Ranking mutants of a minibinder against DsrH

The target was the bacterial intracellular sulfur oxidation protein DsrH: MLHTINKSSFERNSLKSCLNTIDDTSVVLLIEDGVISAAKNTNAPMIADLAAQGRVYALQGDVEARGISSKLADNIKLVDYAGFVDLVVEHGTAVSWV

The starting binder was a helical design of 82 residues: SGYWKRIVERALKNLEALDLLIRHIRNHVLRYGDTLSKEHLREFLEMMRAVMELAGKEPEKFREQLEEANEVIEILKRKLAQ

Predicted structure:
Amino acid sequence: MLHTINKSSFERNSLKSCLNTIDDTSVVLLIEDGVISAAKNTNAPMIADLAAQGRVYALQGDVEARGISSKLADNIKLVDYAGFVDLVVEHGTAVSWV
Amino acid sequence: SGYWKRIVERALKNLEALDLLIRHIRNHVLRYGDTLSKEHLREFLEMMRAVMELAGKEPEKFREQLEEANEVIEILKRKLAQ
Repeated sequence: MLHTINKSSFERNSLKSCLNTIDDTSVVLLIEDGVISAAKNTNAPMIADLAAQGRVYALQGDVEARGISSKLADNIKLVDYAGFVDLVVEHGTAVSWV
Repeated sequence: SGYWKRIVERALKNLEALDLLIRHIRNHVLRYGDTLSKEHLREFLEMMRAVMELAGKEPEKFREQLEEANEVIEILKRKLAQ
């Protein structure tokens, strides 16, 4: 299952709630303001274990639009729009956290 | 041009992927469209036109996606005209 997070942890508890419910076959994609949670100075500890498993992705266009490319936490996988589509198709179902 | 058609062809196999793609581009353009380059705006327009072309072959199946993509096209046209 793919979990998409579009709000930062400064705005919502969506990322924390997602991490509490995620199973071991699921991955997280950070989009829109959700990519802010992947910056080293914010919630990198919250997602560090999942990212180390290769299960945290961030949409490259949203990272670039917010100027945080140089501040990304370790092990965050960047995807473009092709990768975004592939993740949704591969996991067959997406859950949006708002 | 052919790049976006290949991406959209993959997304047509999964309505949820197509919905998420269209919705994301709409939100990105609404938030950042005044600061995006005209080249980026044209790339999004090409992708949305590929949605209209490919999903339009099955309009009853993709009706909601076609309606939303058409709205995004109109937003992009207004941004490009500025």

The site on DsrH centred on a helix presenting Y81, A82, F84, V85, V88 and V89, with acidic D86 and E90 alongside. T93 and A94 lay on a strand at one end, and E32, D33, D62 and R66 formed a charged patch at the other. The binder laid helix 2 across this surface, with further contacts from helices 1 and 3. None of these binders was made or assayed, so all structures and outcomes are predictions. Each mutant was built on and compared with the best design so far, called the template.

1. A17V was predicted to be damaging, and the starting design remained the template. Both side chains sat against target V88, but with valine, binder A11, E16 and L21 lost packing against target V85, A94 and Y81, respectively. The branched side chain probably held helix 2 too far from the surface.

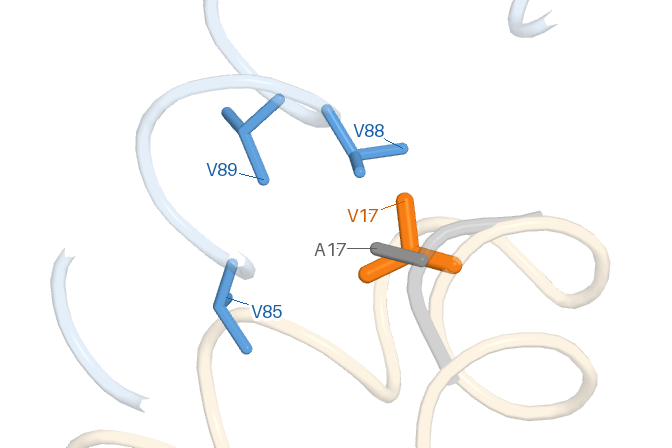
A17V is shown with the old side chain in gray, the new one in orange, and target V85, V88 and V89 in blue. These views use one predicted model apiece and draw its polar contacts as dashes; a bond that most other predictions lack is treated as absent in the text.

2. Combining E16D with L21K was predicted to be severely damaging. In the template, E16 hydrogen bonded to the backbone of target A94, and L21 lay against target Y81 and V85. The mutant could not be placed reliably on DsrH. Burying a lysine in that hydrophobic patch is a plausible cause, although the two mutations were not separated.

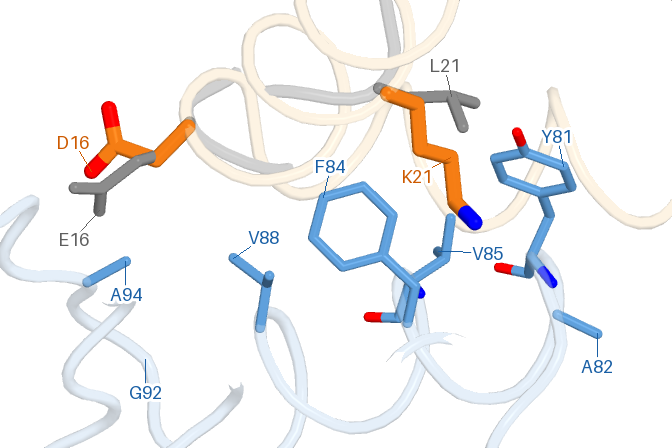
L21K and E16D are laid onto the template's pose, near target Y81, F84, V85 and A94.

3. E16Q was predicted to be strongly advantageous and became the template. Glutamine kept the hydrogen bond and packing with target A94 while giving up contact with T93. Further along helix 2, binder H24 gained packing against target I31 and D62 and a hydrogen bond to D62. An amide can donate as well as accept hydrogen bonds, so it may have suited the strand backbone better and let the helix settle.

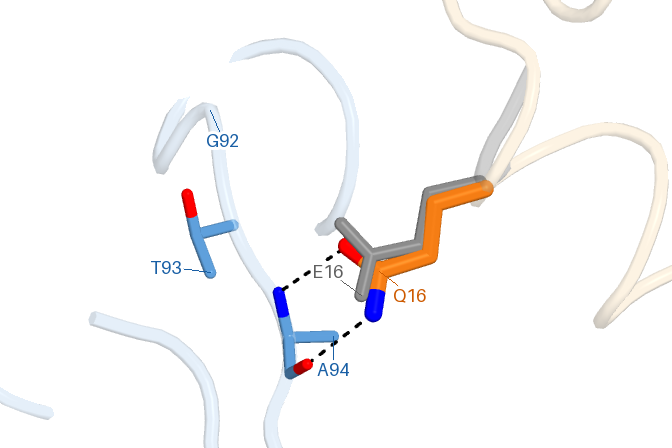
E16Q is shown beside target G92, T93 and A94.

4. R10K with Y32V was predicted to be tolerated, with no real change, so the template stayed. Lysine preserved the salt bridge to target D86 and packed against V85 and D86. Valine lost the tyrosine's packing on target A65 and R66 and its hydrogen bond to R66. Either those peripheral contacts mattered little or the lysine made up for them.

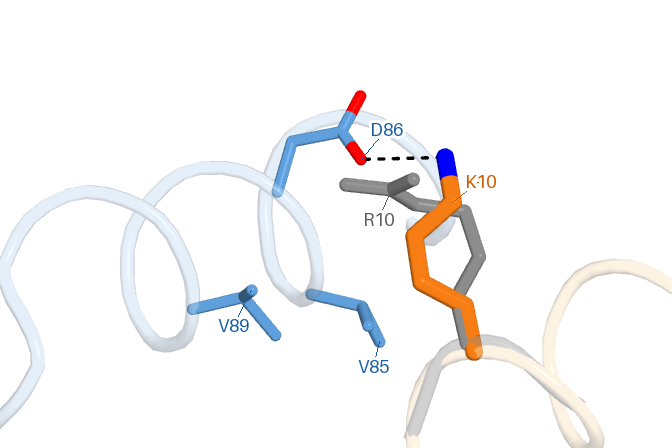
R10K is shown with target V85, D86 and V89.

5. Heavy damage was predicted for Q16E together with F44M. Glutamate still bonded to the backbone of target A94, but binder H24 lost its new contacts with target I31 and D62. On helix 3, methionine only grazed target Y81, where phenylalanine had packed. Since Q16E reversed mutant 3, it probably accounted for much of the loss.

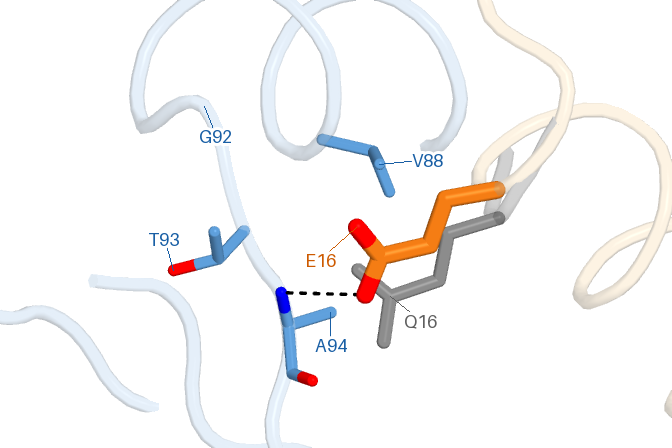
Q16E is shown near target V88, G92, T93 and A94.

6. L21V was predicted to be neutral and was not kept. Leucine had contacted target Y81 and V85, whereas valine contacted Y81 and F84. Binder L20, H24 and N27 each lost some packing, yet a smaller hydrophobic residue appeared adequate in the middle of helix 2.

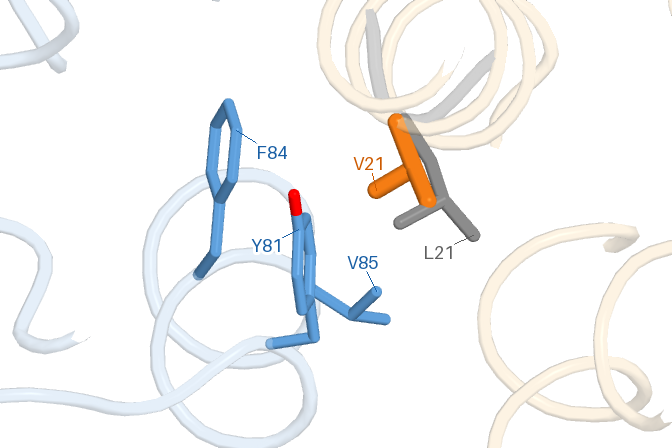
L21V is shown against target Y81, F84 and V85.

7. The helix 1 pair W4P and K13E was predicted to be advantageous, and both entered the template. Neither original residue had a lasting target contact. The proline had none either, and the glutamate only brushed target V89. However, binder Y3, I7 and N14 gained packing on target A82, Y81 and V89, respectively, while H24 and N27 lost some at the charged patch. Helix 1 may have seated better, but neither mutation can be credited alone.

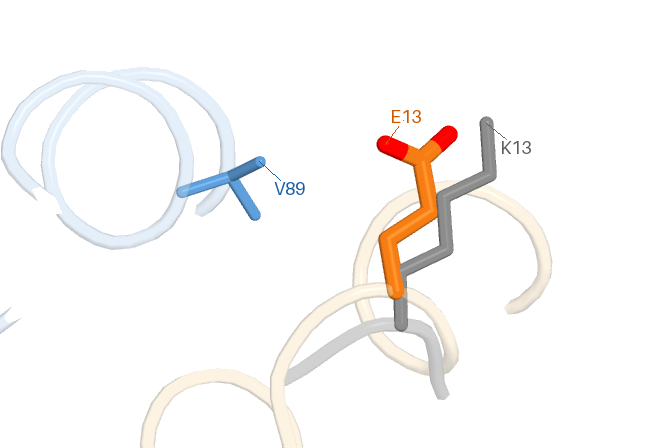
K13E is shown next to target V89.

8. R31W plus F44M was predicted to be tolerated without improving on the template. Tryptophan made no stable contact, removing both the arginine's salt bridge to target D33 and its unfavorable proximity to target R66, effects that may have cancelled. Methionine again only skimmed target Y81, which supports Q16E as the main problem in mutant 5.

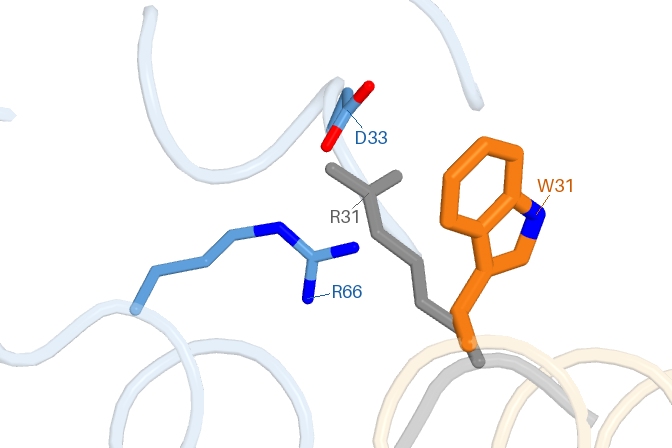
R31W is shown with target D33 and R66.

9. R10V with H28L was predicted to be very damaging. In this template, R10 formed salt bridges to target D86 and E90 and lay across V85 and V89, and valine retained only the V85 contact. Leucine could not replace the hydrogen bond from H28 to target D62. Binder N14 and H24 also lost packing. The missing polar interactions are a likely cause, though the share of each mutation is unknown.

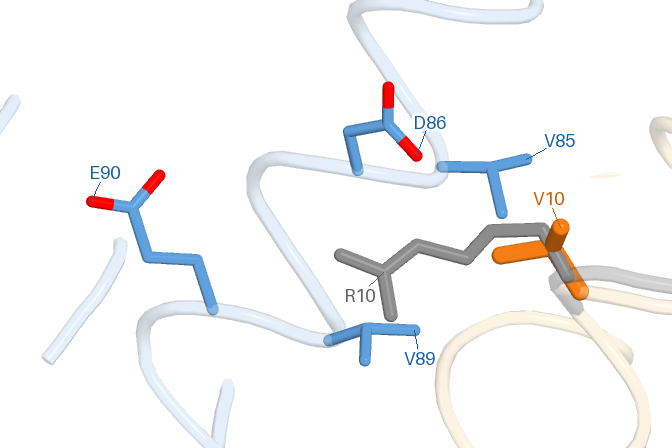
R10V is shown facing target V85, D86, V89 and E90.

10. Essentially no change was predicted for Q16D with H24N, and the template was retained. Aspartate kept the backbone hydrogen bond and packing at target A94. Asparagine preserved the histidine's hydrogen bonds to target D62 and Y81 but no longer packed on I31, L59 or F84. This suggests that hydrogen bonding mattered more than bulk at position 24, and that negative charge alone did not explain glutamate's poor showing at 16.

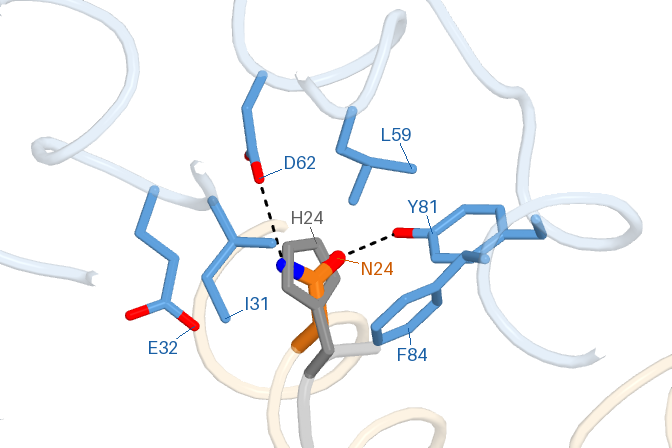
H24N is shown among target I31, L59, D62, Y81 and F84.

11. I25Y alone was predicted to be severely damaging. Tyrosine touched target Y81 as isoleucine had, but binder L21 lost its contact with that ring. Binder N14 also came away from target V89, and binder R10 lost its salt bridge to target E90. The larger side chain probably crowded Y81 and shifted the binder.

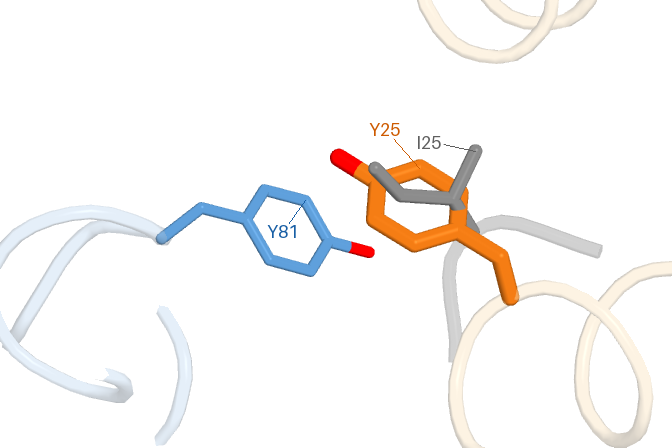
I25Y is shown beside target Y81.

12. Pairing N14Q with H24R was predicted to do major damage. In the loop before helix 2, glutamine kept the hydrogen bond to the backbone of target G92 but lost packing on V89. Arginine gained a salt bridge to target E32 while giving up the hydrogen bonds to D62 and Y81 and the packing on L59 and Y81. Binder I7 and R10 lost contacts too. Arginine may have been too long for this spot, although N14Q could have contributed.

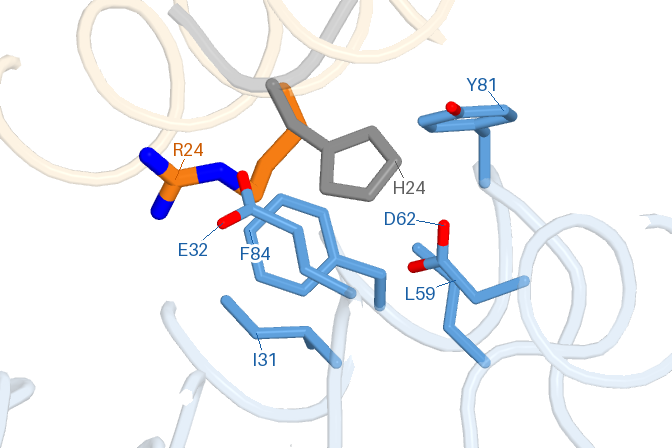
H24R is shown with target I31, E32, D62, Y81 and F84.

13. Y3W with A17W was predicted to be highly damaging. Binder Y3 had hydrogen bonded to target D80 and packed on A82, and binder A17 had rested on target V88. No dependable binding mode emerged for the mutant. Since even valine was unfavorable at 17, a clash from tryptophan there is the likelier explanation.

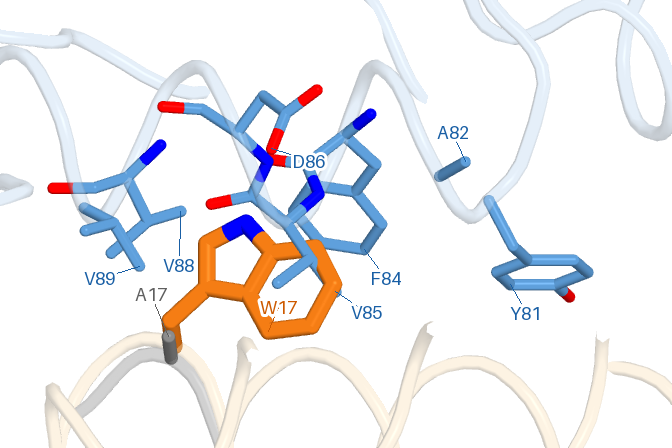
A17W is overlaid on the template's pose, with target F84, V85, V88 and V89 nearby.

14. R31D was predicted to be tolerated, offering no gain over the template. The salt bridge to target D33 and the like-charge approach to target R66 both disappeared, and aspartate found no consistent partner. As in mutant 8, the arginine seemed to have little net value.

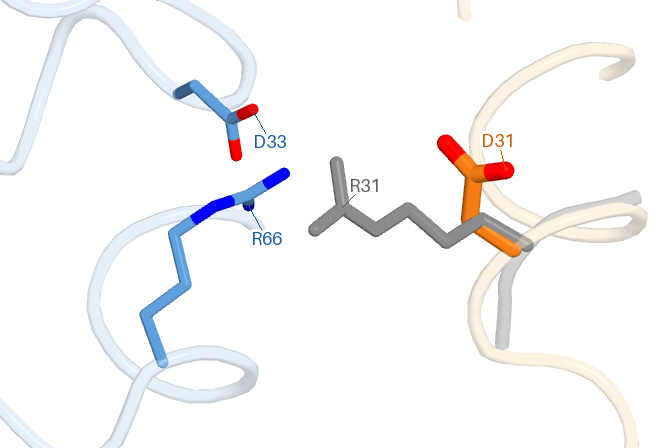
R31D is shown near target D33 and R66.

15. L20M with E68I was predicted to be advantageous, and this mutant became the template. Methionine kept the leucine's contacts with target F84 and V88 and also reached A94. Position 68, on helix 4, had no persistent target contact before or after. The gain came despite binder H24 losing packing on target F84, and binder H28 and Y32 losing hydrogen bonds to target D62 and R66. The longer, flexible methionine is a plausible cause, but an indirect effect of E68I cannot be excluded.

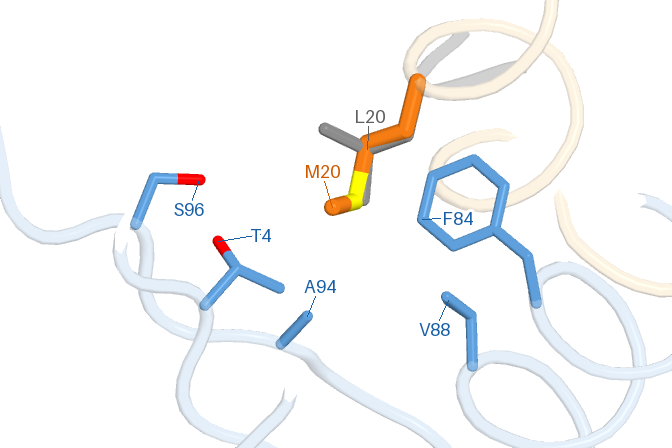
L20M is shown among target T4, F84, V88, A94 and S96.

16. The combination of Q16F and R31E was predicted to be damaging. Phenylalanine packed against target V88, T93 and A94 but could not form the glutamine's hydrogen bond to the A94 backbone. Glutamate inverted the arginine's situation, pairing with target R66 while sitting close to acidic D33. Given the earlier tolerance at 31, the lost hydrogen bond is the stronger suspect.

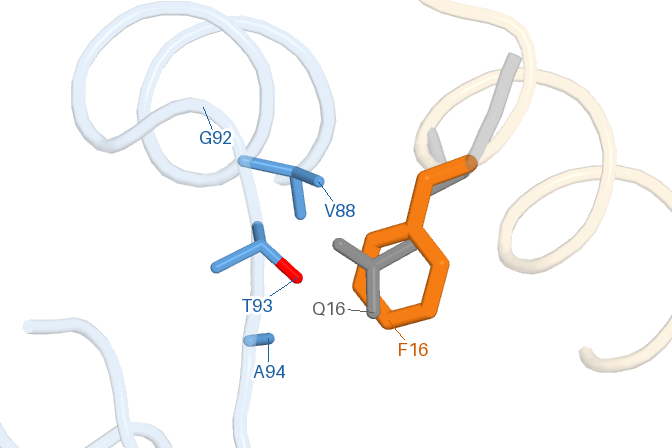
Q16F is shown against target V88, G92, T93 and A94.

17. For A11D with L21R, the prediction was severe damage. Both original residues had packed on target V85, and L21 also on target Y81. The mutant gave no trustworthy bound structure, so its contacts could not be read. Both mutations put charge onto a hydrophobic surface, where shedding water would probably be costly.

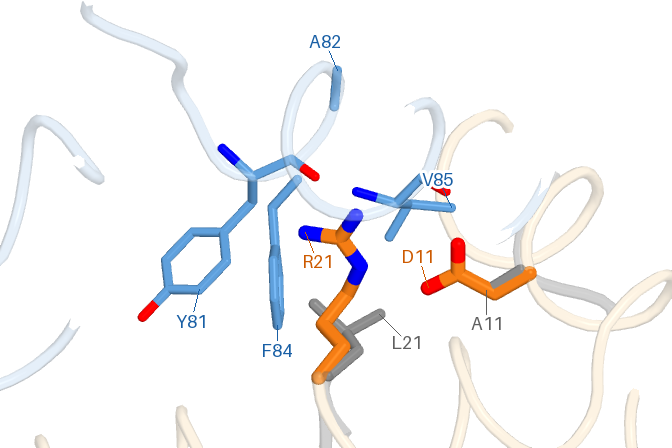
L21R and A11D are superimposed on the template's pose, beside target Y81, A82, F84 and V85.

The best design was mutant 15, which carried W4P, K13E, E16Q, L20M and E68I. It had a confidently modelled interface and was predicted to be far better than the start: SGYPKRIVERALENLQALDMLIRHIRNHVLRYGDTLSKEHLREFLEMMRAVMELAGKEPEKFREQLEIANEVIEILKRKLAQ

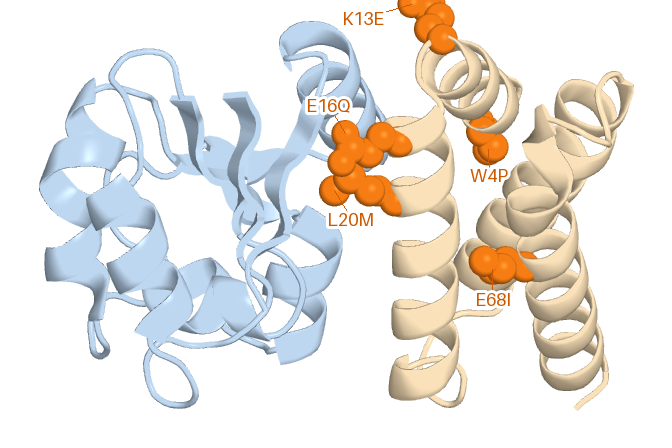
The final complex is shown with DsrH in pale blue, the binder in pale orange, and side chains that differ from the start as orange spheres.

Overall, the predictions favored a close hydrophobic fit over target Y81, F84, V85 and V88. On the binder, that meant alanine at 11 and 17, methionine at 20 (seen only alongside E68I), leucine or valine at 21, and isoleucine at 25, with Y3 and I7 extending the contact to target A82. Extra bulk at 17 or 25 is best avoided, and both mutants that put charge into this core fared very badly.

Around the core, the predictions favored polar side chains of suitable reach. The clearest single gain was glutamine at binder position 16, bonded to the backbone of target A94. Aspartate was tolerated there in a double mutant, whereas glutamate and probably phenylalanine should be avoided. Position 24 accepted histidine or asparagine, both bonding to target D62 and Y81, and position 10 accepted arginine or lysine opposite target D86. Double mutants containing R24 or V10 did poorly. Binder positions 31, 32 and 44 appeared more forgiving, and reversing the charge at 31 brought no predicted benefit.